# Side-chain changes in a nanobody against a Nocardia recombinase-family protein

A binder at this site has to accommodate exposed backbone, small hydrophobic patches and several charged side chains, spread over helices, strands and loops. Any polar group it buries needs a partner to replace water. The target is a Nocardia protein containing a resolvase/invertase-type recombinase catalytic domain, and the binder is a 119-residue nanobody. All structures and binding effects described here come from computation, with no experimental measurement.

Target sequence: MSIDAIGYVRSDVSGTHQKADEERLRAHAKCHGYNLKKTIVFGSHTDDPEHRLGVVLDRMDGVEAVIIPTVQHFDGDQVPDAISSRVDVVVVAPPTKLARLAQLARVGR

Starting nanobody: QVQLVESGGGLVQPGGSLRLSCAASGSTISGYLMGWYRQAPGEQRESVASMRVLRPPNYADSVKGRFTISRDNAKNTVALQMNSLKPEDTAVYYCHAERTTLGGKNDYWGQGTQVTVSS

Computed backbone of the complex, before any changes:
Amino acid sequence: MSIDAIGYVRSDVSGTHQKADEERLRAHAKCHGYNLKKTIVFGSHTDDPEHRLGVVLDRMDGVEAVIIPTVQHFDGDQVPDAISSRVDVVVVAPPTKLARLAQLARVGR
Amino acid sequence: QVQLVESGGGLVQPGGSLRLSCAASGSTISGYLMGWYRQAPGEQRESVASMRVLRPPNYADSVKGRFTISRDNAKNTVALQMNSLKPEDTAVYYCHAERTTLGGKNDYWGQGTQVTVSS
């Protein structure tokens, strides 16, 4: 049974790599058995893109996951509770070991 | 919109096992946080187990290692396998489904099934 998912990309985060990021989401979904129903792309002029994602999720039945290229596609570089309370968030390119260590040092834990 | 019906409760001796089942209708459980709660007389309703699809299930400390939640989205069912039952597990068990929207949390409850653990 495949899991219904949507992709979420901020074009202002991906920059010149947007097309590659979208392809990486499609490839990841295929490899892991997700049914990628669509990919939502918001630009820098999009007002409150995380709220807009919430509206999309309200309108789509059965979505289990949101797939993103990196956590930087959310403000604050982390998955908001408002999204993670509703769906599972799948990050295609998790932080590198060095980036992970920097995150831990910043939190002081 | 989601209607939940539990089954599988009953009387069992300490150390025994039961499997509870929850059948959902009116909507798919895909996209829902599914769970089991229990309430003993005079006590508050407490979470026993809950799960989405991609994350490990959550369990109350008192049932870890003894209870297992599972779901079958194709059959629209959720189950709770209860092993090594103790008298303190005696309660009414409720199936629970939750979907959070921008408008808030929508909770759906079954009518409950009695589990009694006694000699």

Numbering runs sequentially along each chain, without an antibody scheme. Every change is in the nanobody. Each variant is built on and compared with the incumbent, the best design so far, which is initially the starting nanobody.

## L54F and R55K

Predicted affinity for the L54F, R55K variant goes down. In the incumbent's CDR2, Leu54 rests against target Ile3, Tyr34 and Asp88, while Arg55 forms a salt bridge with Asp88 and hydrogen-bonds to the backbone of target Ser84 and Val87. The variant cannot be placed reliably. Phenylalanine may be too bulky, and lysine may be unable to reproduce arginine's network.

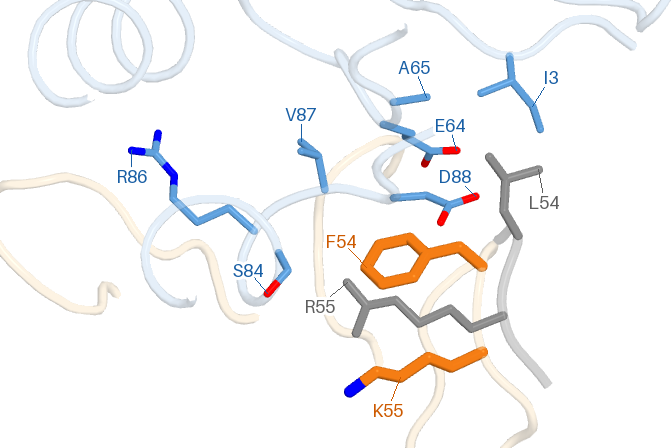
L54F and R55K near target Ile3, Ser84, Val87 and Asp88, with old side chains gray, new ones orange and target residues blue. In every panel, a dashed line is a polar contact in that particular model; the text follows the consensus of the predictions, so the two can differ.

## T100V and T101K

The T100V, T101K variant is predicted to be roughly affinity-neutral. In CDR3, Val100 keeps threonine's packing and backbone hydrogen bond with target Arg86, suggesting that the hydroxyl is dispensable. Lys101 touches target Asp58 as threonine does, but gains no salt bridge. The incumbent stays.

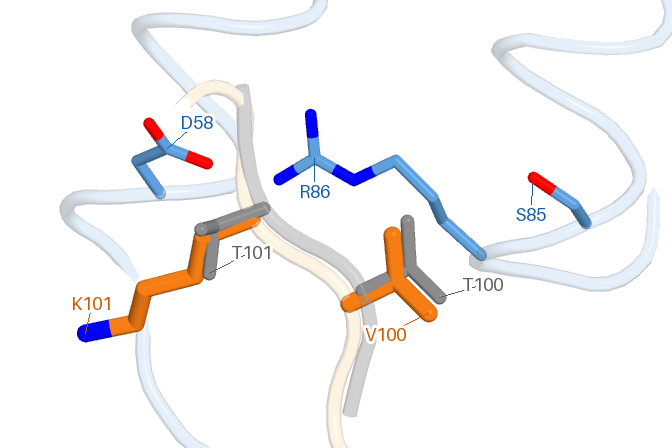
T100V and T101K beside target Asp58, Ser85 and Arg86.

## T100K and L102I

With T100K and L102I, the modelled complex forms less readily. Lys100 keeps the bond to target Arg86 and also touches target Ser85. Ile102, like leucine, lies against target His51, Gly54, Val55 and Asp58, which share a helix. The losses are elsewhere: nanobody Leu54 leaves target Tyr34, and framework Asn73 loses its hydrogen bond to target Glu64, perhaps because the nanobody shifts.

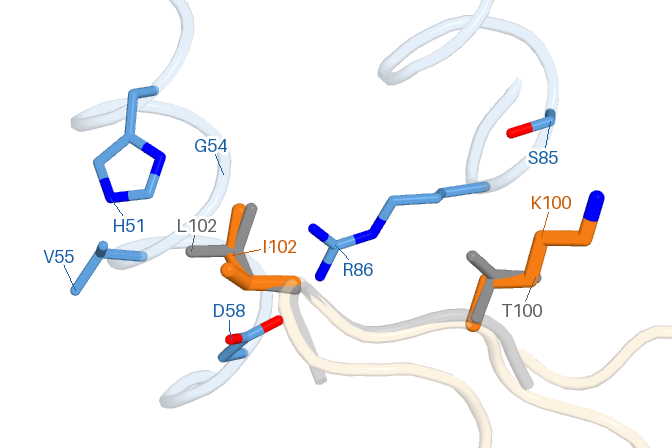
T100K and L102I with target His51, Val55, Asp58 and Arg86.

## L54T and T101K

Predicted affinity for the L54T, T101K variant falls sharply, and no dependable binding geometry emerges. Because T101K is tolerated alongside T100V, L54T is the likelier cause. Threonine is shorter and more polar than leucine, and probably covers target Ile3 and Tyr34 poorly.

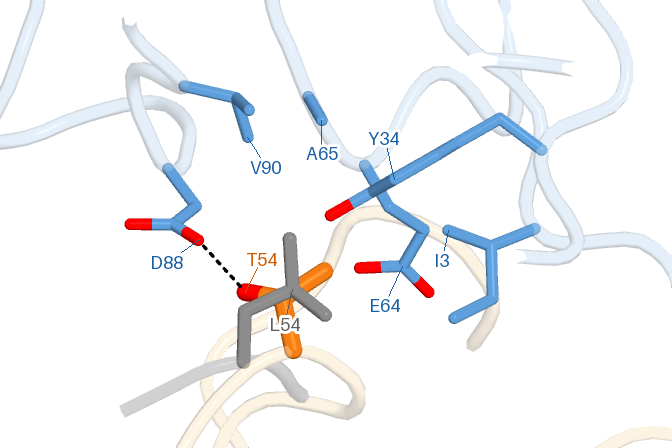
L54T near target Ile3, Tyr34 and Asp88.

## R52K and R99K

The R52K, R99K variant is classed as strongly affinity-reducing in the prediction, with its placement unresolved. In the incumbent, CDR2 Arg52 hydrogen-bonds to the backbone of target Arg86 and touches target Asp88. CDR3 Arg99 bonds to the backbone of target Leu57 and Asp58 and pairs with target Asp61. Lysine preserves both charges, so charge alone seems insufficient at one or both positions.

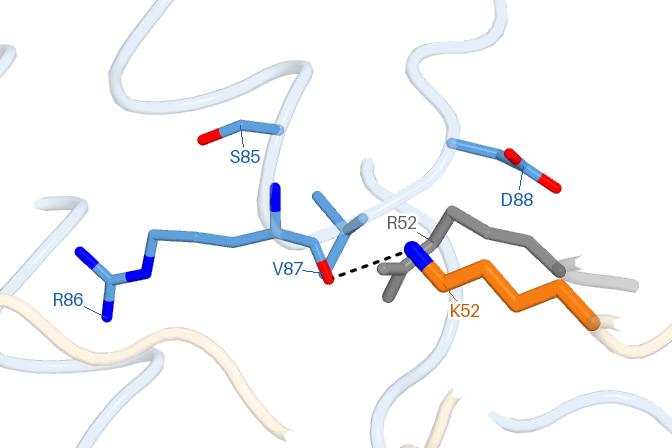
R52K beside target Ser85, Arg86, Val87 and Asp88.

## R52Q and L54T

Upon R52Q and L54T, the complex is expected to form far less readily, and its arrangement is uncertain. Glutamine lacks the charge and reach of nanobody Arg52 beside target Arg86 and Asp88. Threonine again reduces the hydrophobic surface offered to target Ile3 and Tyr34. Either could account for the loss.

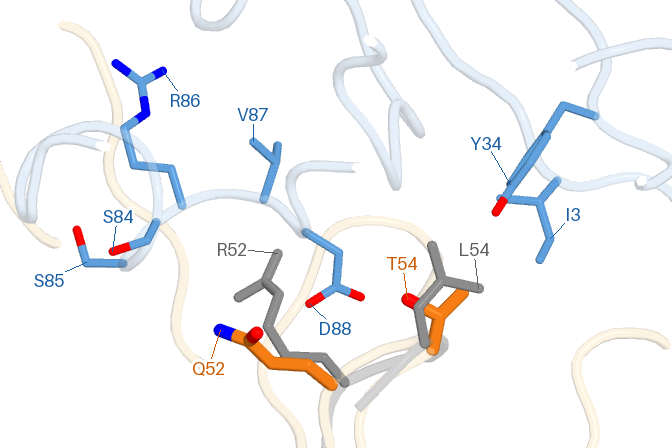
R52Q and L54T laid onto the earlier design's pose, near target Ile3, Tyr34, Arg86 and Asp88.

## V53N and T101Y

Predicted affinity for the V53N, T101Y variant drops. The incumbent's CDR2 Val53 sits against target Ile3 and Glu64, and its Thr101 against target Asp58. The variant yields no trustworthy placement, so its contacts are unknown. A polar amide may suit Ile3 poorly, or the tyrosine ring may crowd the helix.

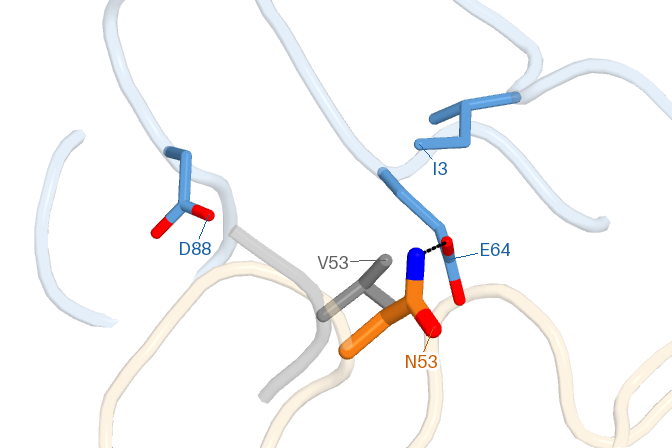
V53N near target Ile3, Glu64 and Asp88.

## Y32L and L102T

The Y32L, L102T variant is predicted to be affinity-enhancing. Thr102 retains leucine's contacts with target His51, Gly54, Val55 and Asp58, including the backbone hydrogen bond to Asp58, and adds a side-chain hydrogen bond to that aspartate. This plausibly outweighs the loss of nanobody Arg99's bonds to target Leu57, Asp58 and Asp61. CDR1 position 32 makes no lasting target contact with either side chain, though an indirect contribution remains possible. Both changes carry forward in the new incumbent.

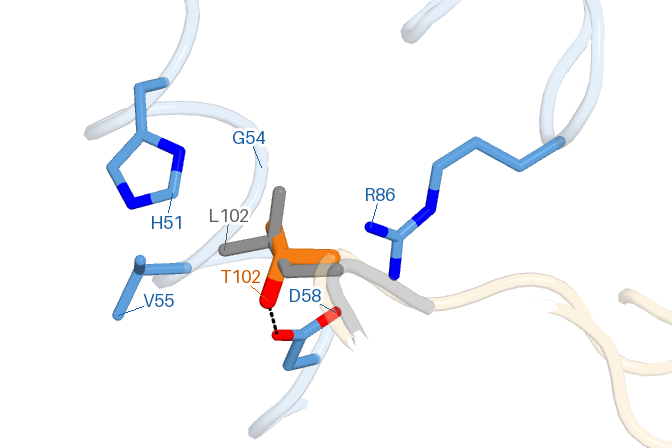
L102T with target His51, Gly54, Val55, Asp58 and Arg86.

## R55L and T102S

With R55L and T102S, the modelled complex forms much less readily and has no well-defined geometry. Leucine cannot supply the salt bridge to target Asp88 or the side-chain bonds to target Ser84 and Val87. Serine keeps a hydroxyl for target Asp58 but lacks threonine's methyl group for packing. The arginine is the larger chemical loss, although the effects are not separated.

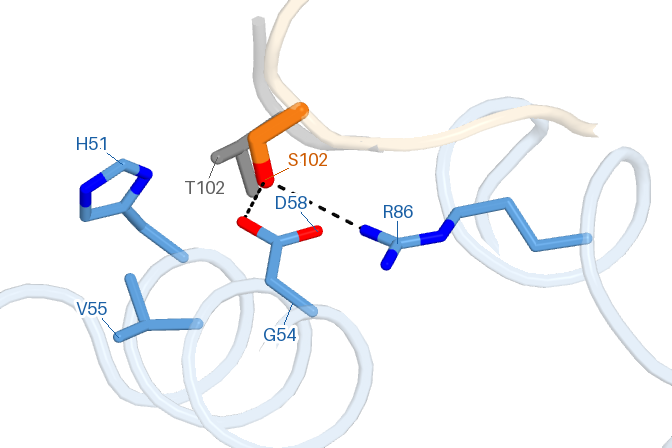
T102S near target His51, Gly54, Val55 and Asp58.

## L54F and T102Y

Predicted affinity for the L54F, T102Y variant declines steeply, and its position on the target is unsettled. Aromatic rings replace the leucine facing target Ile3 and Tyr34 and the compact threonine bonded to target Asp58. Crowding at either patch is a reasonable inference.

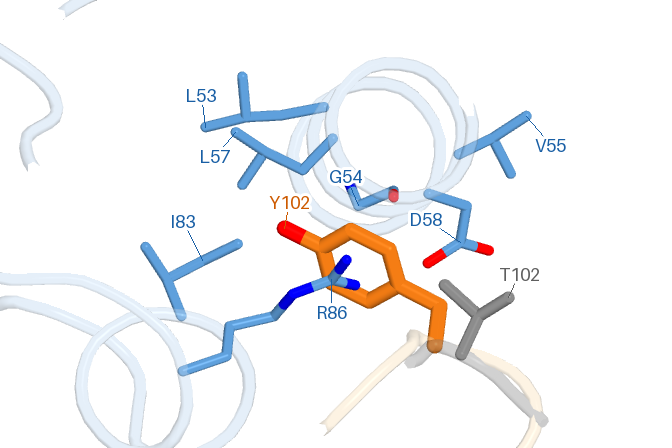
T102Y laid onto the earlier design's pose, near target Gly54, Val55, Asp58 and Arg86.

## L54S and T102I

The L54S, T102I variant ranks as strongly affinity-reducing in the prediction, without a credible bound arrangement. Serine offers little nonpolar surface to target Ile3 and Tyr34. Isoleucine fits against the target helix in the earlier L102I variant, but has no hydroxyl for target Asp58. Both patches may therefore suffer.

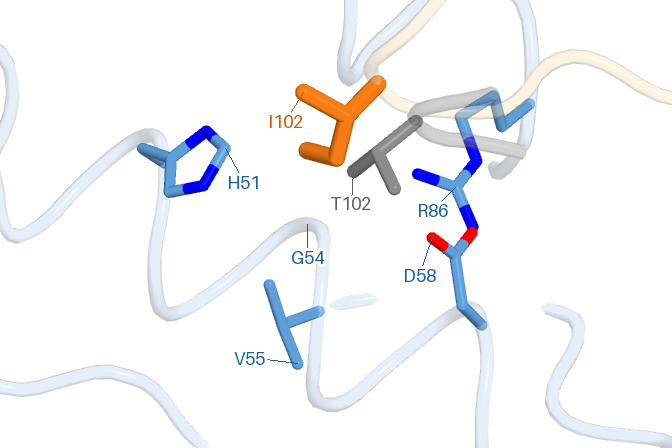
T102I near target His51, Gly54, Val55 and Asp58.

## R52Y and T101I

Upon R52Y and T101I, the complex is expected to form far less readily, and the nanobody cannot be located with confidence. The incumbent's Arg52 now hydrogen-bonds to the backbone of both target Ser85 and Arg86, which tyrosine's single hydroxyl is unlikely to match. Isoleucine also puts a wholly nonpolar side chain where Thr101 touches target Asp58.

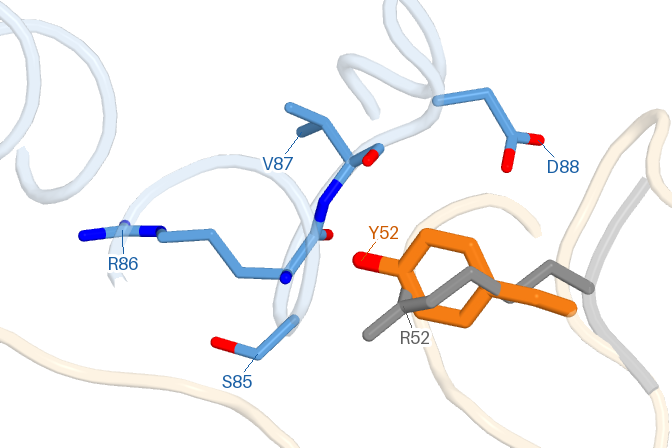
R52Y laid onto the earlier design's pose, beside target Ser85, Arg86 and Asp88.

## R52H and T100E

Predicted affinity for the R52H, T100E variant goes down markedly, again without a reliable placement. Histidine is probably too short to reproduce arginine's bonds to the backbone of target Ser85 and Arg86. Glutamate at position 100 could in principle pair with target Arg86, but the outcome shows no sign of compensation.

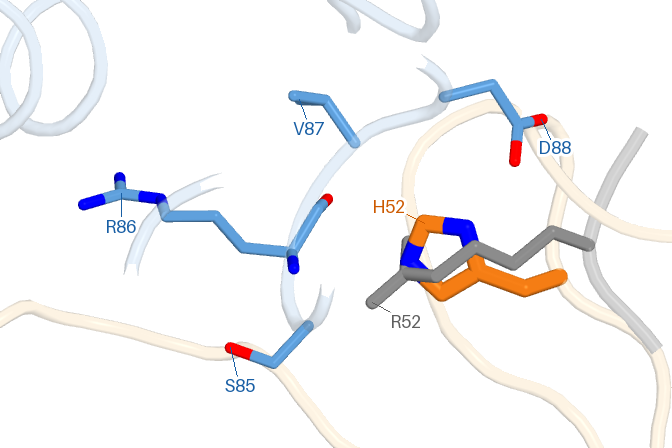
R52H laid onto the earlier design's pose, beside target Ser85, Arg86 and Val87.

## G31A and L54M

The G31A, L54M variant is computed to be strongly affinity-reducing, with its binding mode in doubt. CDR1 Gly31 makes a backbone hydrogen bond to target Glu64, and an added methyl group may disturb that geometry. Methionine remains hydrophobic, but its flexible, unbranched chain may fit target Ile3 and Tyr34 less well than leucine.

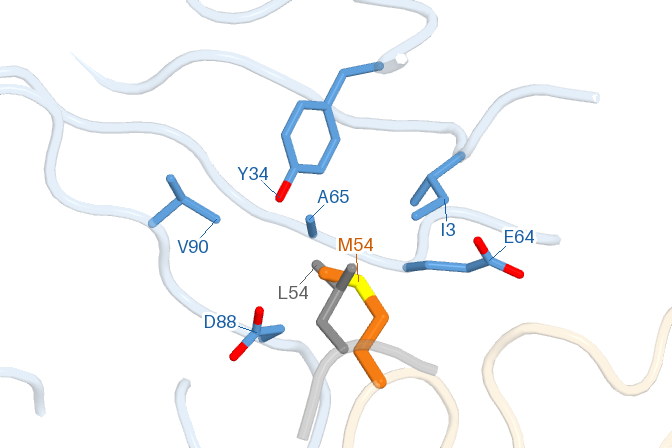
L54M near target Ile3, Tyr34, Ala65 and Asp88.

## G31R and T100D

With G31R and T100D, the modelled complex forms less readily. Arg31 gives up glycine's bond to target Glu64, bonds to the backbone of target Leu57, Met60 and Val63, and touches target Leu57 and Val87. It also approaches the like charge of target Arg86. Asp100 adds a hydrogen bond to target Ser85, and nanobody Arg99 regains its salt bridge with target Asp61.

Meanwhile, nanobody Ser30 moves from target Gly62 to Glu64, and nanobody Arg52 loses its packing and hydrogen bond with target Arg86. Charge repulsion and the disturbed Arg52 may cost more than the new bonds supply.

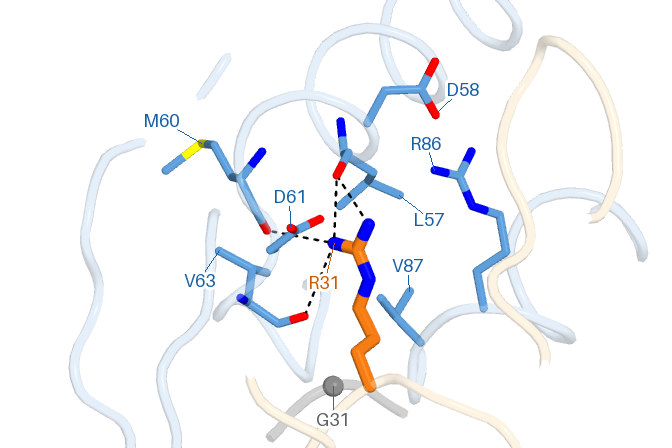
G31R among target Leu57, Met60, Val63, Arg86 and Val87.

## L54I and R99H

Predicted affinity for the L54I, R99H variant goes up substantially. Ile54 keeps leucine's contacts with target Ile3, Tyr34 and Asp88, including the backbone hydrogen bond to Asp88. Nearby, nanobody Val53 gains its own backbone bond to Asp88, and nanobody Arg52 comes to rest against target Val87 and Asp88. Nanobody Thr101 largely withdraws from target Asp58.

Isoleucine's β-branch favors an extended backbone and may seat CDR2 better along the target strand. Position 99 has no persistent target contact before or after, but an indirect role for histidine cannot be excluded. Both changes enter the new incumbent.

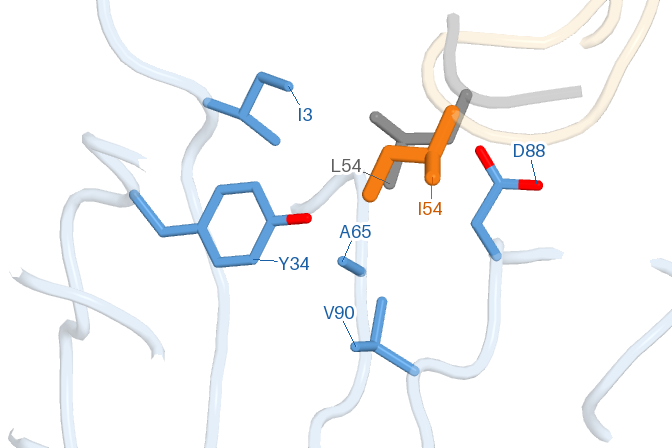
L54I with target Ile3, Tyr34, Ala65, Asp88 and Val90.

## S30D and T100V

The S30D, T100V variant is predicted to be affinity-reducing. Val100 again preserves the contacts with target Arg86. In CDR1, Asp30 loses serine's contact with target Gly62 and brings a negative charge close to target Glu64. Given the earlier tolerance of T100V, this repulsion is the likelier explanation.

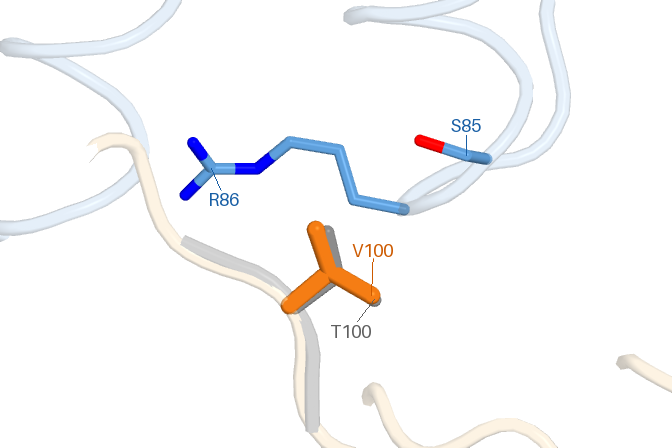
T100V beside target Ser85 and Arg86.

## V53D and I54H

Upon V53D and I54H, the complex is expected to form much less readily, and no convincing arrangement appears. The incumbent's Val53 and Ile54 both cover target Ile3 and bond through their backbones to target Asp88. Aspartate probably meets repulsion from target Glu64 and Asp88, while histidine brings a polar ring to a hydrophobic patch.

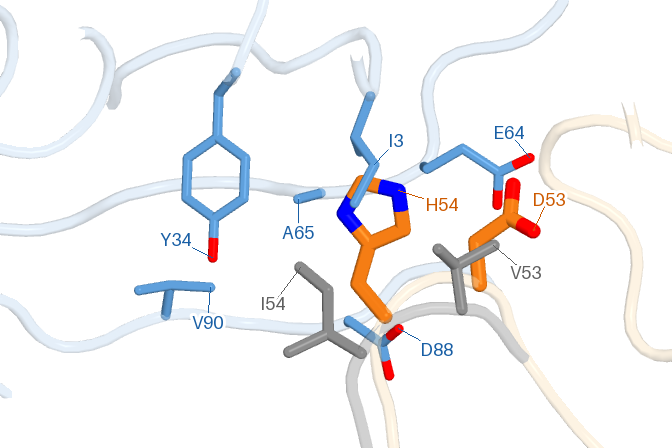
V53D and I54H laid onto the earlier design's pose, near target Ile3, Tyr34, Glu64 and Asp88.

## T100D and T101K

Predicted affinity for the T100D, T101K variant falls sharply. Asp100 keeps the contacts with target Arg86 and again bonds to target Ser85, while Lys101, like threonine, only grazes target Asp58 and Arg86. Nanobody Thr102 gains a hydrogen bond to Arg86 but leaves target His51 and Gly54, and nanobody Ile54 leaves target Ile3. The added polar bonds apparently fail to offset the lost packing.

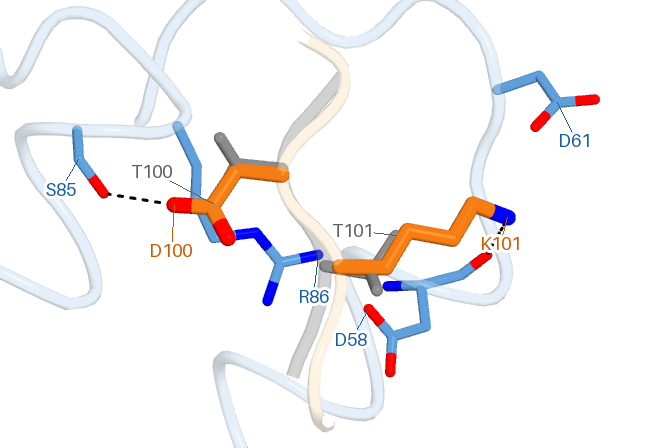
T100D and T101K near target Asp58, Asp61, Ser85 and Arg86.

## The resulting design and what the predictions favor

The best design carries Y32L, L54I, R99H and L102T. It is predicted to bind far better than the starting nanobody, and its interface is modelled with confidence.

Final nanobody: QVQLVESGGGLVQPGGSLRLSCAASGSTISGLLMGWYRQAPGEQRESVASMRVIRPPNYADSVKGRFTISRDNAKNTVALQMNSLKPEDTAVYYCHAEHTTTGGKNDYWGQGTQVTVSS

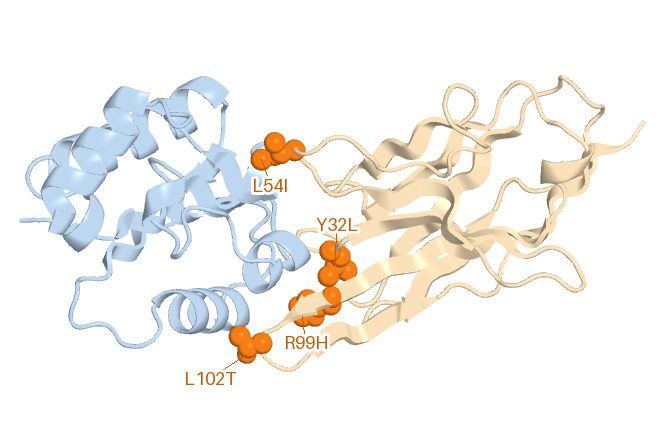
The whole final complex, with the target pale blue, the nanobody pale orange and the side chains that differ from the start as orange spheres.

Because changes come in pairs, preferences at single positions are inferences. The predictions favor a CDR2 built around target Asp88. Nanobody Val53 and Ile54 supply branched hydrophobic side chains for target Ile3, with Ile54 also reaching Tyr34. The flanking Arg52 and Arg55 bond to the target backbone between Ser84 and Val87, and Arg55 pairs with Asp88. Every variant replacing either arginine fares worse, as does every variant with a polar, aromatic or unbranched residue at position 54.

In CDR3, the predictions favor threonine at position 102, compact enough for the target helix and able to hydrogen-bond to Asp58. Position 100 holds target Arg86 through its backbone and accepts threonine or valine, whereas every variant with a charge there fares worse.

Near target Gly62 and Glu64, the favored design keeps Ser30 and Gly31 small and uncharged and retains the hydrogen bond from framework Asn73. The predictions argue against acidic side chains near target Glu64 or Asp88, and against extra hydrogen bonds that come at the expense of packing on target Ile3 or the helix.